# Side-chain replacements in a minibinder for methylmalonyl-CoA epimerase

The target was methylmalonyl-CoA epimerase from an unclassified Candidatus Aminicenantes, or possibly one domain of it.

Target sequence: MSRIKGLDHIAVAVRDLEEALKIWQEKLGLILEKVEEVESEGIKVAHLRTPEGFTIELMTPLVSGSSLEKFLAQKGEGLHHLCFEVEDIDQWEEDLTSRGISFLPGYPKAGSRQTIIAFVHPRSMTGVLVEFAQPKGSK

The binder was a helical minibinder of 86 residues.

Starting sequence: GLSEEERRRAIRWAREKARRRLQRVLEAGEEALRAMAEVEGLEHIPTVEEVQGRIRESLVEEFVELGLSEEEAAAVAEEVAREFSQ

Modelled complex:
Amino acid sequence: MSRIKGLDHIAVAVRDLEEALKIWQEKLGLILEKVEEVESEGIKVAHLRTPEGFTIELMTPLVSGSSLEKFLAQKGEGLHHLCFEVEDIDQWEEDLTSRGISFLPGYPKAGSRQTIIAFVHPRSMTGVLVEFAQPKGSK
Amino acid sequence: GLSEEERRRAIRWAREKARRRLQRVLEAGEEALRAMAEVEGLEHIPTVEEVQGRIRESLVEEFVELGLSEEEAAAVAEEVAREFSQ
């Protein structure tokens, strides 16, 4: 059976990426590894790492009307979702389904950074948006 | 690479996964489709048909990775969709 290998990243919704970097990178001292635009999702993401290699993603909207912009309007800046790494997302889907938890429709699918990803409805996770990611090339 | 038997087994597995995913879209209901739209920033709640189409496209990609030609992969993916819808 597949299992969670660890926490892959935490995603944070921010209104202004440059201002957030002053806090997360400059004041906290996290290492900025990469900034990318994810056109398919209409967002810009800064990937920050701790010295031990854990990833925090700061996400800001690139386009009007995006889901992230709606999130910010309704909930403000803050935690957006948790992502756990799994070894085999197809097997994980079967395991979770047998336990009464389903991936959202249309998942798994290709994600960023050479991953396969899936989201679960927050209702199934005590109100938290949870992502699972399998690195490509993993079993 | 894969032996012929390993490849056939992988293809059967991919077909079975796709069928289960197609069925889950039917069972998901409007709230789950709305949640998908919210997560992905879609301008409308996708229809069952739209999500099933995405599953079929993903299946074609998986079959090509397993060594089928694009034509073969499309034919098998259409076969899976046909078995499911009627």

The site on the target comprised an acidic helical face (D90, E93, E94), a largely nonpolar loop (F103 to P108, followed by K109) and a neighboring patch (F119, H121, R123, L129). Binder helix 1 initially faced the acids, while helix 2 lay against the loop and patch.

All structures and outcomes described here were computed, and none was measured. Each variant was made from, and compared with, the best design up to that point, termed the parent. Replacements always refer to the binder.

## 1. E65→D

For the E65→D variant, the predicted strength of binding was essentially unchanged. E65, in helix 3, had no stable contact with the target, and the shorter aspartate only grazed target K136. The starting design remained the parent.

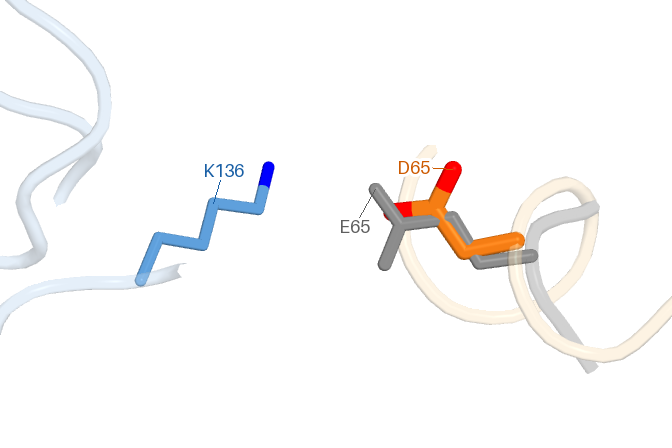
E65→D beside target K136, with the old side chain in gray, the new one in orange and the target in blue. Dashes in these pictures mark polar contacts in a single prediction; the description keeps to bonds found in a majority of the models.

## 2. Q23→R, M36→V, E62→K

After Q23→R, M36→V and E62→K, the predicted affinity was higher. In helix 2, M36 had rested on target P105, whereas the compact, branched valine met both L104 and P105. Binder A28 also reached P105, while binder R54 lost its contacts with target G106. Positions 23 and 62 made no lasting contact, although their added positive charge may have suited the acidic face. No single replacement could be credited, and all three passed into the new parent.

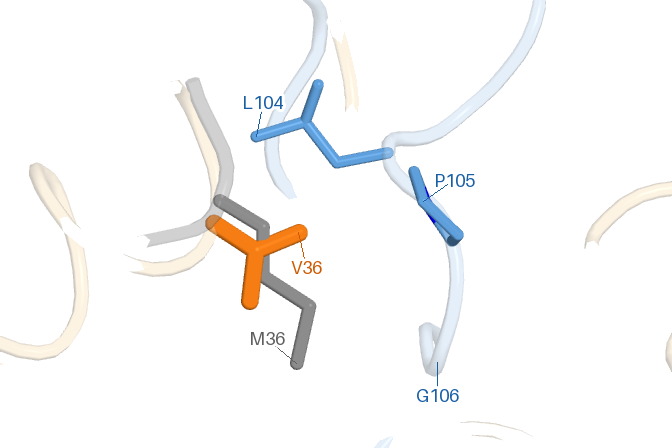
M36→V with target L104, P105 and G106.

## 3. A77→V

The A77→V variant was expected to bind more weakly than the parent. Neither residue at this helix 4 position engaged the target. Binder K62 gained a salt bridge to target D90, but R21 in helix 1 lost its own, along with its packing on target E93, and binder K17 no longer lay against D90. The larger side chain may have shifted the helices indirectly. It was not retained.

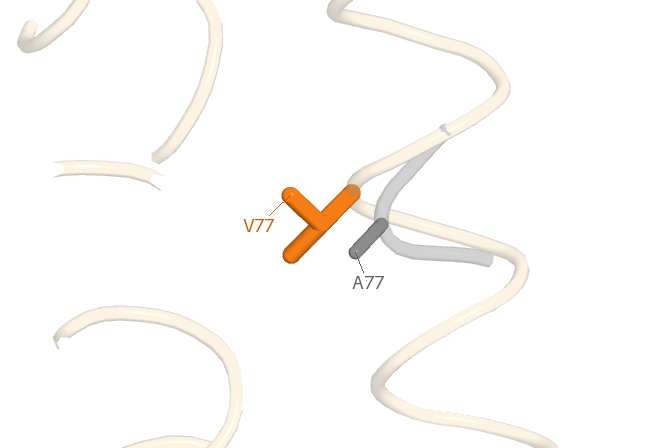
A77→V, with no target residue near enough to be drawn.

## 4. I55→L

The predicted effect of I55→L was to reduce binding. Leucine brought this helix 3 position, previously out of contact, just within reach of target G106, and binder K62 paired with target D90. However, binder R24 and L33 stopped packing against target E93 and P105, respectively, which may have outweighed those gains. The parent was kept.

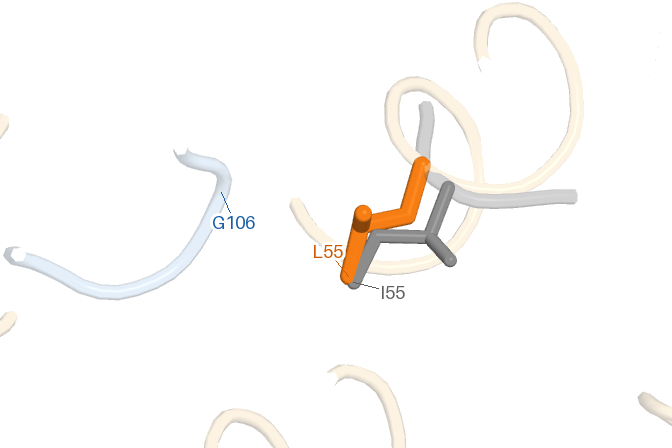
I55→L beside target G106.

## 5. E4→P, I55→L, V76→I, A77→V

Incorporating E4→P, I55→L, V76→I and A77→V raised the predicted affinity. L55 now sat against target G106, while the other replaced positions stayed clear of the target. Binder W13 gained packing on target D90, and binder K17 exchanged its D90 salt bridge for a backbone hydrogen bond there and a salt bridge to target E93. The R24 and L33 packing was again lost.

I55→L and A77→V had each been unfavorable alone, so their effects appeared to depend on context, perhaps on how the helices fitted together. This variant became the parent.

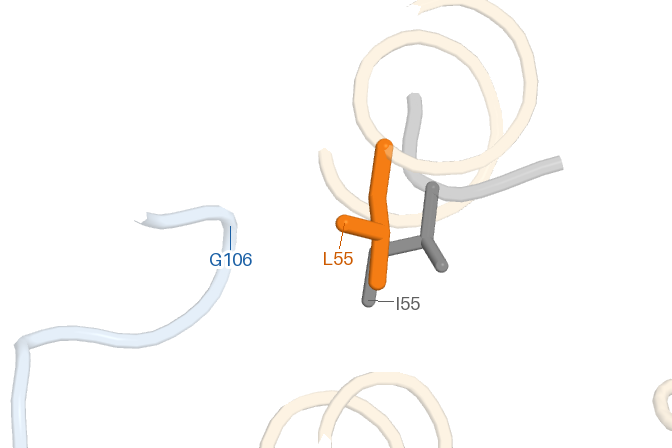
I55→L in the combined variant, with target G106.

## 6. K17→F, R24→F, A32→R, E65→P

With K17→F, R24→F, A32→R and E65→P, the binder was predicted to hold the target far less firmly. No reliable bound arrangement emerged. In the parent, K17 and R24 paired with the target acids, and R24 also hydrogen-bonded to the backbone of target F103 and Y107. Phenylalanine could do neither. Arginine may also have crowded target P105, where A32 had fitted, and proline may have disturbed helix 3. The variant was discarded.

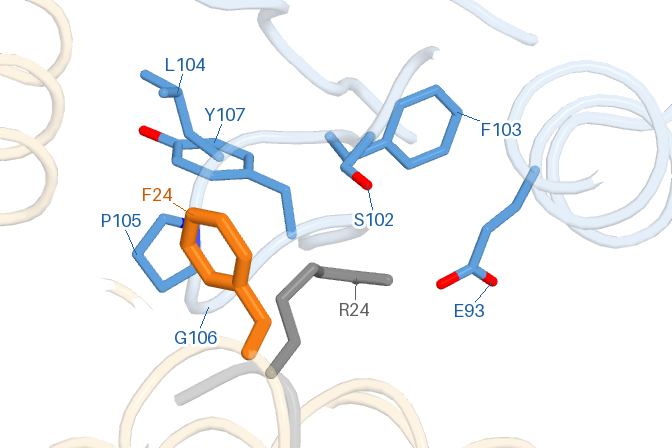
R24→F overlaid on the parent's pose, with target E93 and S102 to Y107.

## 7. R20→F, R21→I, A37→V, V51→L

For the variant carrying R20→F, R21→I, A37→V and V51→L, the computed strength of binding fell sharply. Its placement on the target was uncertain. Binder R21 had bridged target D90 and E93 and lain against P108, so losing its charge was a plausible cause. Binder R20 and A37 had only brushed target E94 and S67, respectively, and V51 had contacted target P105. The parent stood.

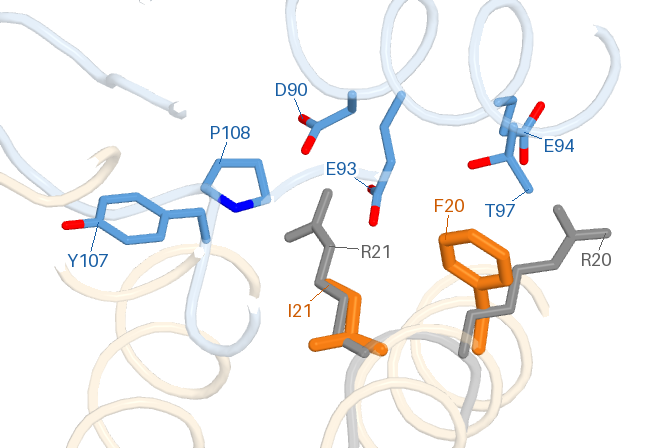
R21→I and R20→F overlaid on the parent's pose, with target D90, E93, E94 and P108.

## 8. R24→K

After R24→K, the predicted affinity was lower. Lysine preserved the salt bridge to target E93 but lost the packing on target F103 and the backbone hydrogen bonds to F103 and Y107. Charge alone thus seemed insufficient: arginine's flat guanidinium group, rich in hydrogen-bond donors, could engage the acid and the loop together. R24 was retained.

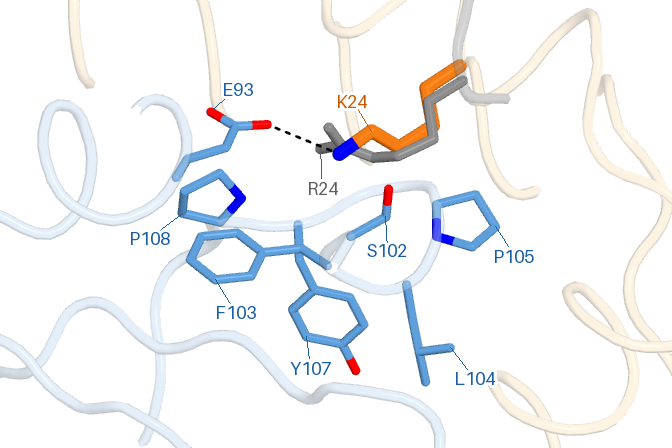
R24→K with target E93, F103 and Y107.

## 9. K17→A

The K17→A variant was expected to bind more tightly than the parent. Alanine gave up all of the lysine's contacts with target D90, E93 and E94. In exchange, binder R20 gained packing and a salt bridge with E93, and binder W13 hydrogen-bonded to E94. The lysine may have been competing with better-placed neighbors for the same acids, and alanine also favors helices. This variant became the parent.

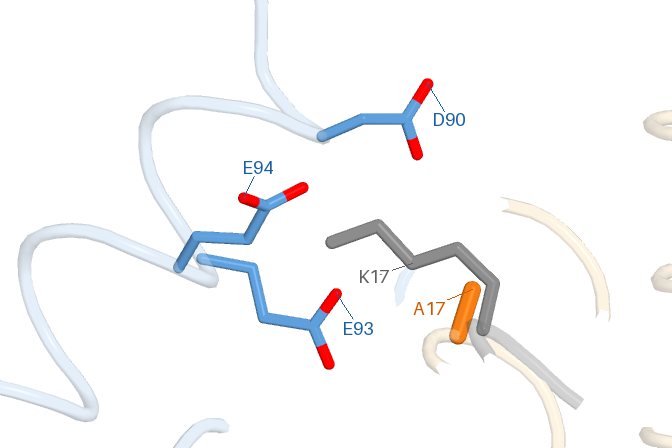
K17→A with target D90, E93 and E94.

## 10. R20→S, R21→H, V25→Y, E38→T

Together, R20→S, R21→H, V25→Y and E38→T greatly reduced predicted binding. The complex could not be modelled with confidence. Serine and histidine were poor substitutes for the arginines spanning target D90, E93 and E94, and tyrosine may have been too large for the place V25 occupied against target P105. Binder E38 had bonded to target S67 through backbone. None was carried forward.

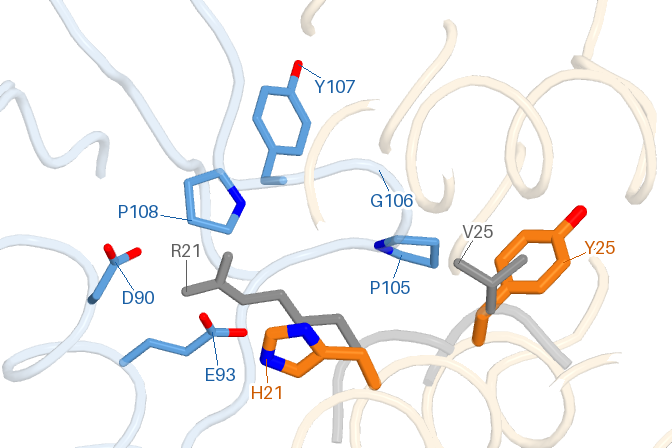
R21→H and V25→Y with target D90, E93, P105 and P108.

## 11. R24→K, A37→L, E40→L

Incorporating R24→K, A37→L and E40→L lowered the predicted affinity markedly. The binding mode was left undefined. R24→K had already been unfavorable alone. In addition, leucine could not reproduce the hydrogen bond from binder E40 to target Y107 or its salt bridge to target K109, and L37 added bulk near target S67. These changes may have compounded the loss, and the parent was kept.

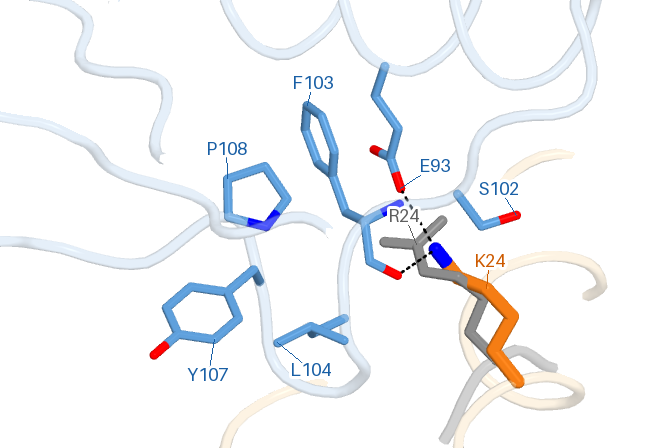
R24→K with target E93, F103, Y107 and P108.

## 12. E31→H

With E31→H, the binder was predicted to hold the target less firmly. The helix 2 glutamate had lain against target H121 and formed a salt bridge with target R123. Histidine contacted both but lacked the ion pair, suggesting that negative charge mattered more here than added packing. E31 was retained.

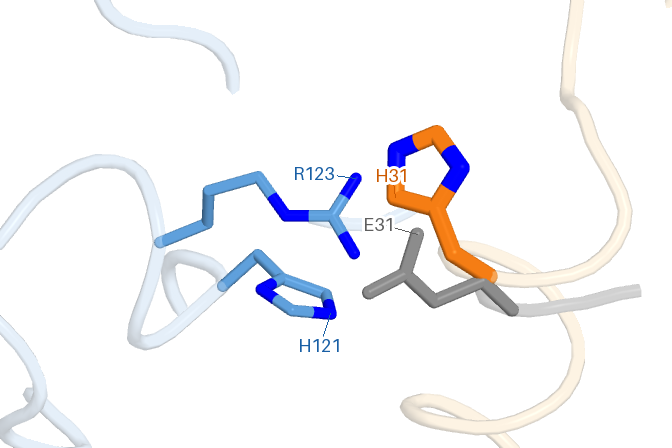
E31→H with target H121 and R123.

## 13. R21→F, R24→K, A37→G, E38→V

For the variant with R21→F, R24→K, A37→G and E38→V, the predicted strength of binding dropped steeply. No dependable pose was obtained. The variant lacked both the R21 charge facing target D90 and E93 and the arginine that had reached the target loop from position 24. Glycine and valine may also have weakened helix 2 near target S67. It was set aside.

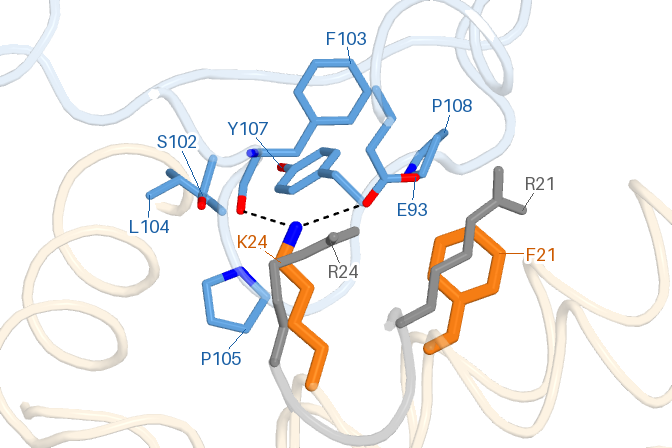
R24→K and R21→F with target E93, F103, Y107 and P108.

## 14. W13→F, E31→D, A32→E, R82→A

After W13→F, E31→D, A32→E and R82→A, the predicted affinity was about the same. F13 still rested on target D90 but could not hydrogen-bond to target E94. D31 kept the salt bridge to target R123 and added a hydrogen bond to H121, while E32 stayed on target P105 and also paired with R123. Position 82 was remote from the interface. Gains and losses may have cancelled, and the parent was unchanged.

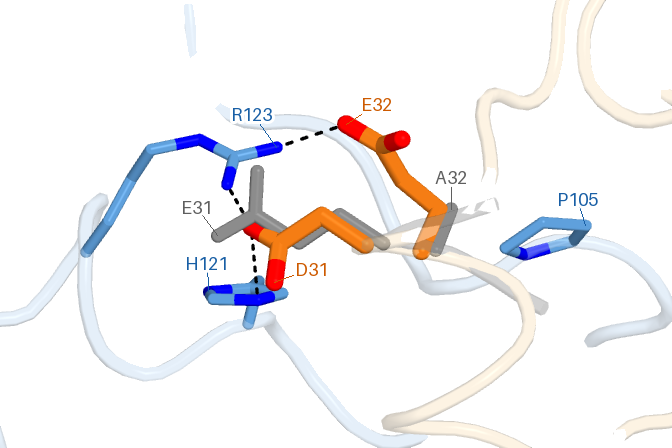
E31→D and A32→E with target P105, H121 and R123.

## 15. R20→A, R21→K, L33→P, R54→K

The variant combining R20→A, R21→K, L33→P and R54→K was expected to bind much more weakly than the parent. Its docking was unresolved. Alanine removed the side chain that had paired with target E93 and E94, lysine altered the group facing target D90, and proline probably distorted helix 2 near target P105. Binder R54 had made no persistent contact. The variant was dropped.

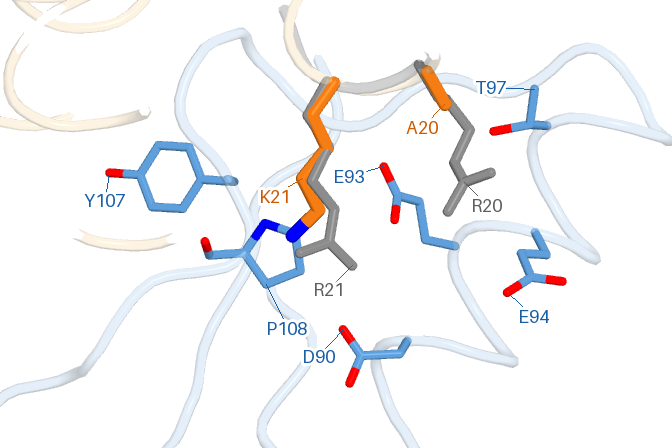
R21→K and R20→A overlaid on the parent's pose, with target D90, E93 and E94.

## 16. R21→M, L33→Q, V51→F

The computed effect of R21→M, L33→Q and V51→F was a large reduction in binding. Again, no trustworthy complex resulted. Methionine offered a long side chain but no charge for target D90 and E93. Near target P105, glutamine introduced polarity and phenylalanine added bulk, either of which might have disrupted the nonpolar fit. The parent stood.

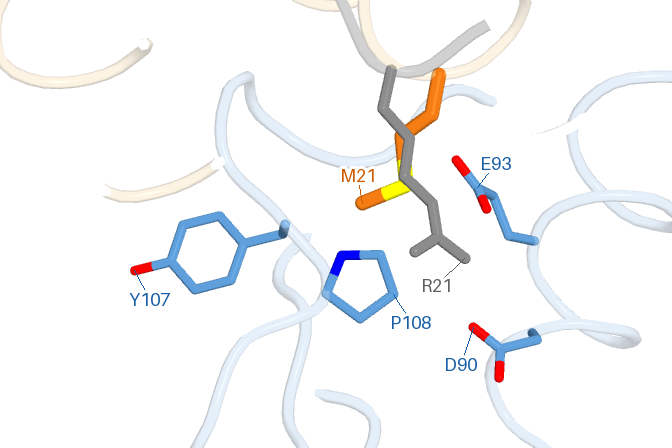
R21→M overlaid on the parent's pose, with target D90, E93, Y107 and P108.

## 17. E31→K, E38→M, L55→H

Incorporating E31→K, E38→M and L55→H strongly decreased the predicted affinity. M38 kept the backbone hydrogen bond to target S67 and reached target L129, while H55 bonded to the backbone of target G106 and lay against G106 and Y107. K31, however, placed a positive charge beside target R123 where a salt bridge had been. Repulsion was a likely contributor, consistent with variant 12, although it was not isolated. None was retained.

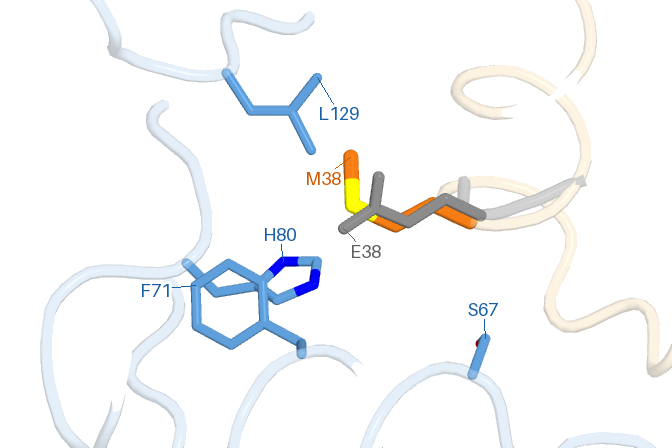
E38→M with target S67, F71, H80 and L129.

## 18. L26→A, A32→E, K62→E

With L26→A, A32→E and K62→E, the binder was predicted to hold the target much less firmly. Charge reversal at position 62 replaced a salt bridge to target D90 with packing on target I116. E32 remained on target P105 without the R123 pairing seen in variant 14. L26 had not touched the target but may have supported the binder's fold. Helix 1 contacts also changed: R20 gained a salt bridge to D90, but R20 and R21 no longer packed against target E93, and W13 lost its bond to target E94. The parent was kept.

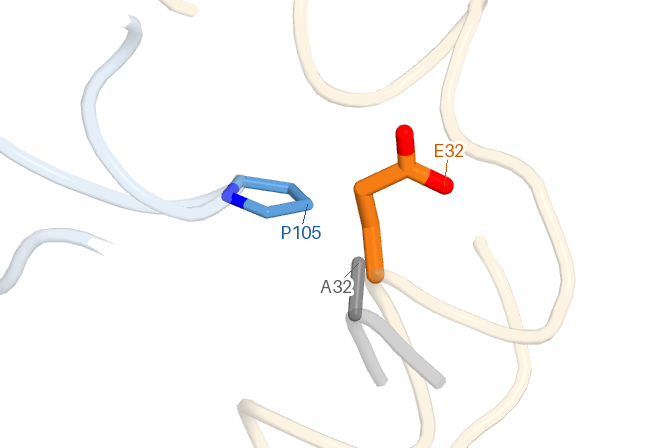
A32→E with target P105.

## 19. R21→K, L33→W, V51→L, K62→Q

For the variant with R21→K, L33→W, V51→L and K62→Q, the predicted strength of binding declined substantially. K21 kept the salt bridges to target D90 and E93 but not arginine's packing on E93 and P108, and Q62 touched D90 without an ion pair. W33 and L51 both met target P105, and L51 reached G106, yet binder W13 lost its contacts with target D90 and E94. Extra bulk at the loop may have displaced helix 1. The variant was not adopted.

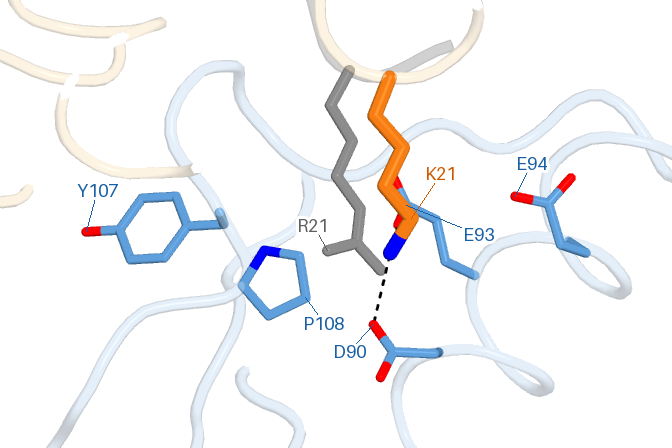
R21→K with target D90, E93, E94 and P108.

## Final design and preferences of the target

Variant 9 was the best design overall, with a confidently modelled interface and far stronger predicted binding than the starting design. It carried E4→P, K17→A, Q23→R, M36→V, I55→L, E62→K, V76→I and A77→V.

Final sequence: GLSPEERRRAIRWAREAARRRLRRVLEAGEEALRAVAEVEGLEHIPTVEEVQGRLRESLVEKFVELGLSEEEAAAIVEEVAREFSQ

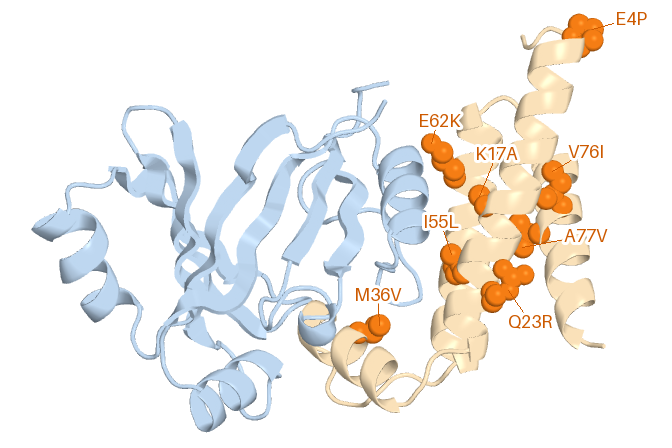
The final complex, with the target in pale blue, the binder in pale orange and side chains differing from the start as orange spheres.

At the target's acidic face, the predictions favored binder arginines at 20, 21 and 24, supported by W13 and K62, with alanine rather than lysine at 17. The evidence for arginine was most direct at 24, where it also bonded to the loop backbone. Every variant lacking R21 fared far worse, but each carried other replacements too.

Around target L104 and P105, the favored surface was small and nonpolar, formed by binder V25, A28, A32, A35, V36 and V51, with V39 extending to target F119 and L129. Acidic side chains completed the interface, at binder 31 opposite target R123 and at binder 40 opposite target Y107 and K109.

The predictions argued against lysine at 24 and loss of the acid at 31. Less directly, since these changes came only in combination, they disfavored removing R20, R21 or K62, crowding target P105 with bulky residues, and placing proline within the interface helices.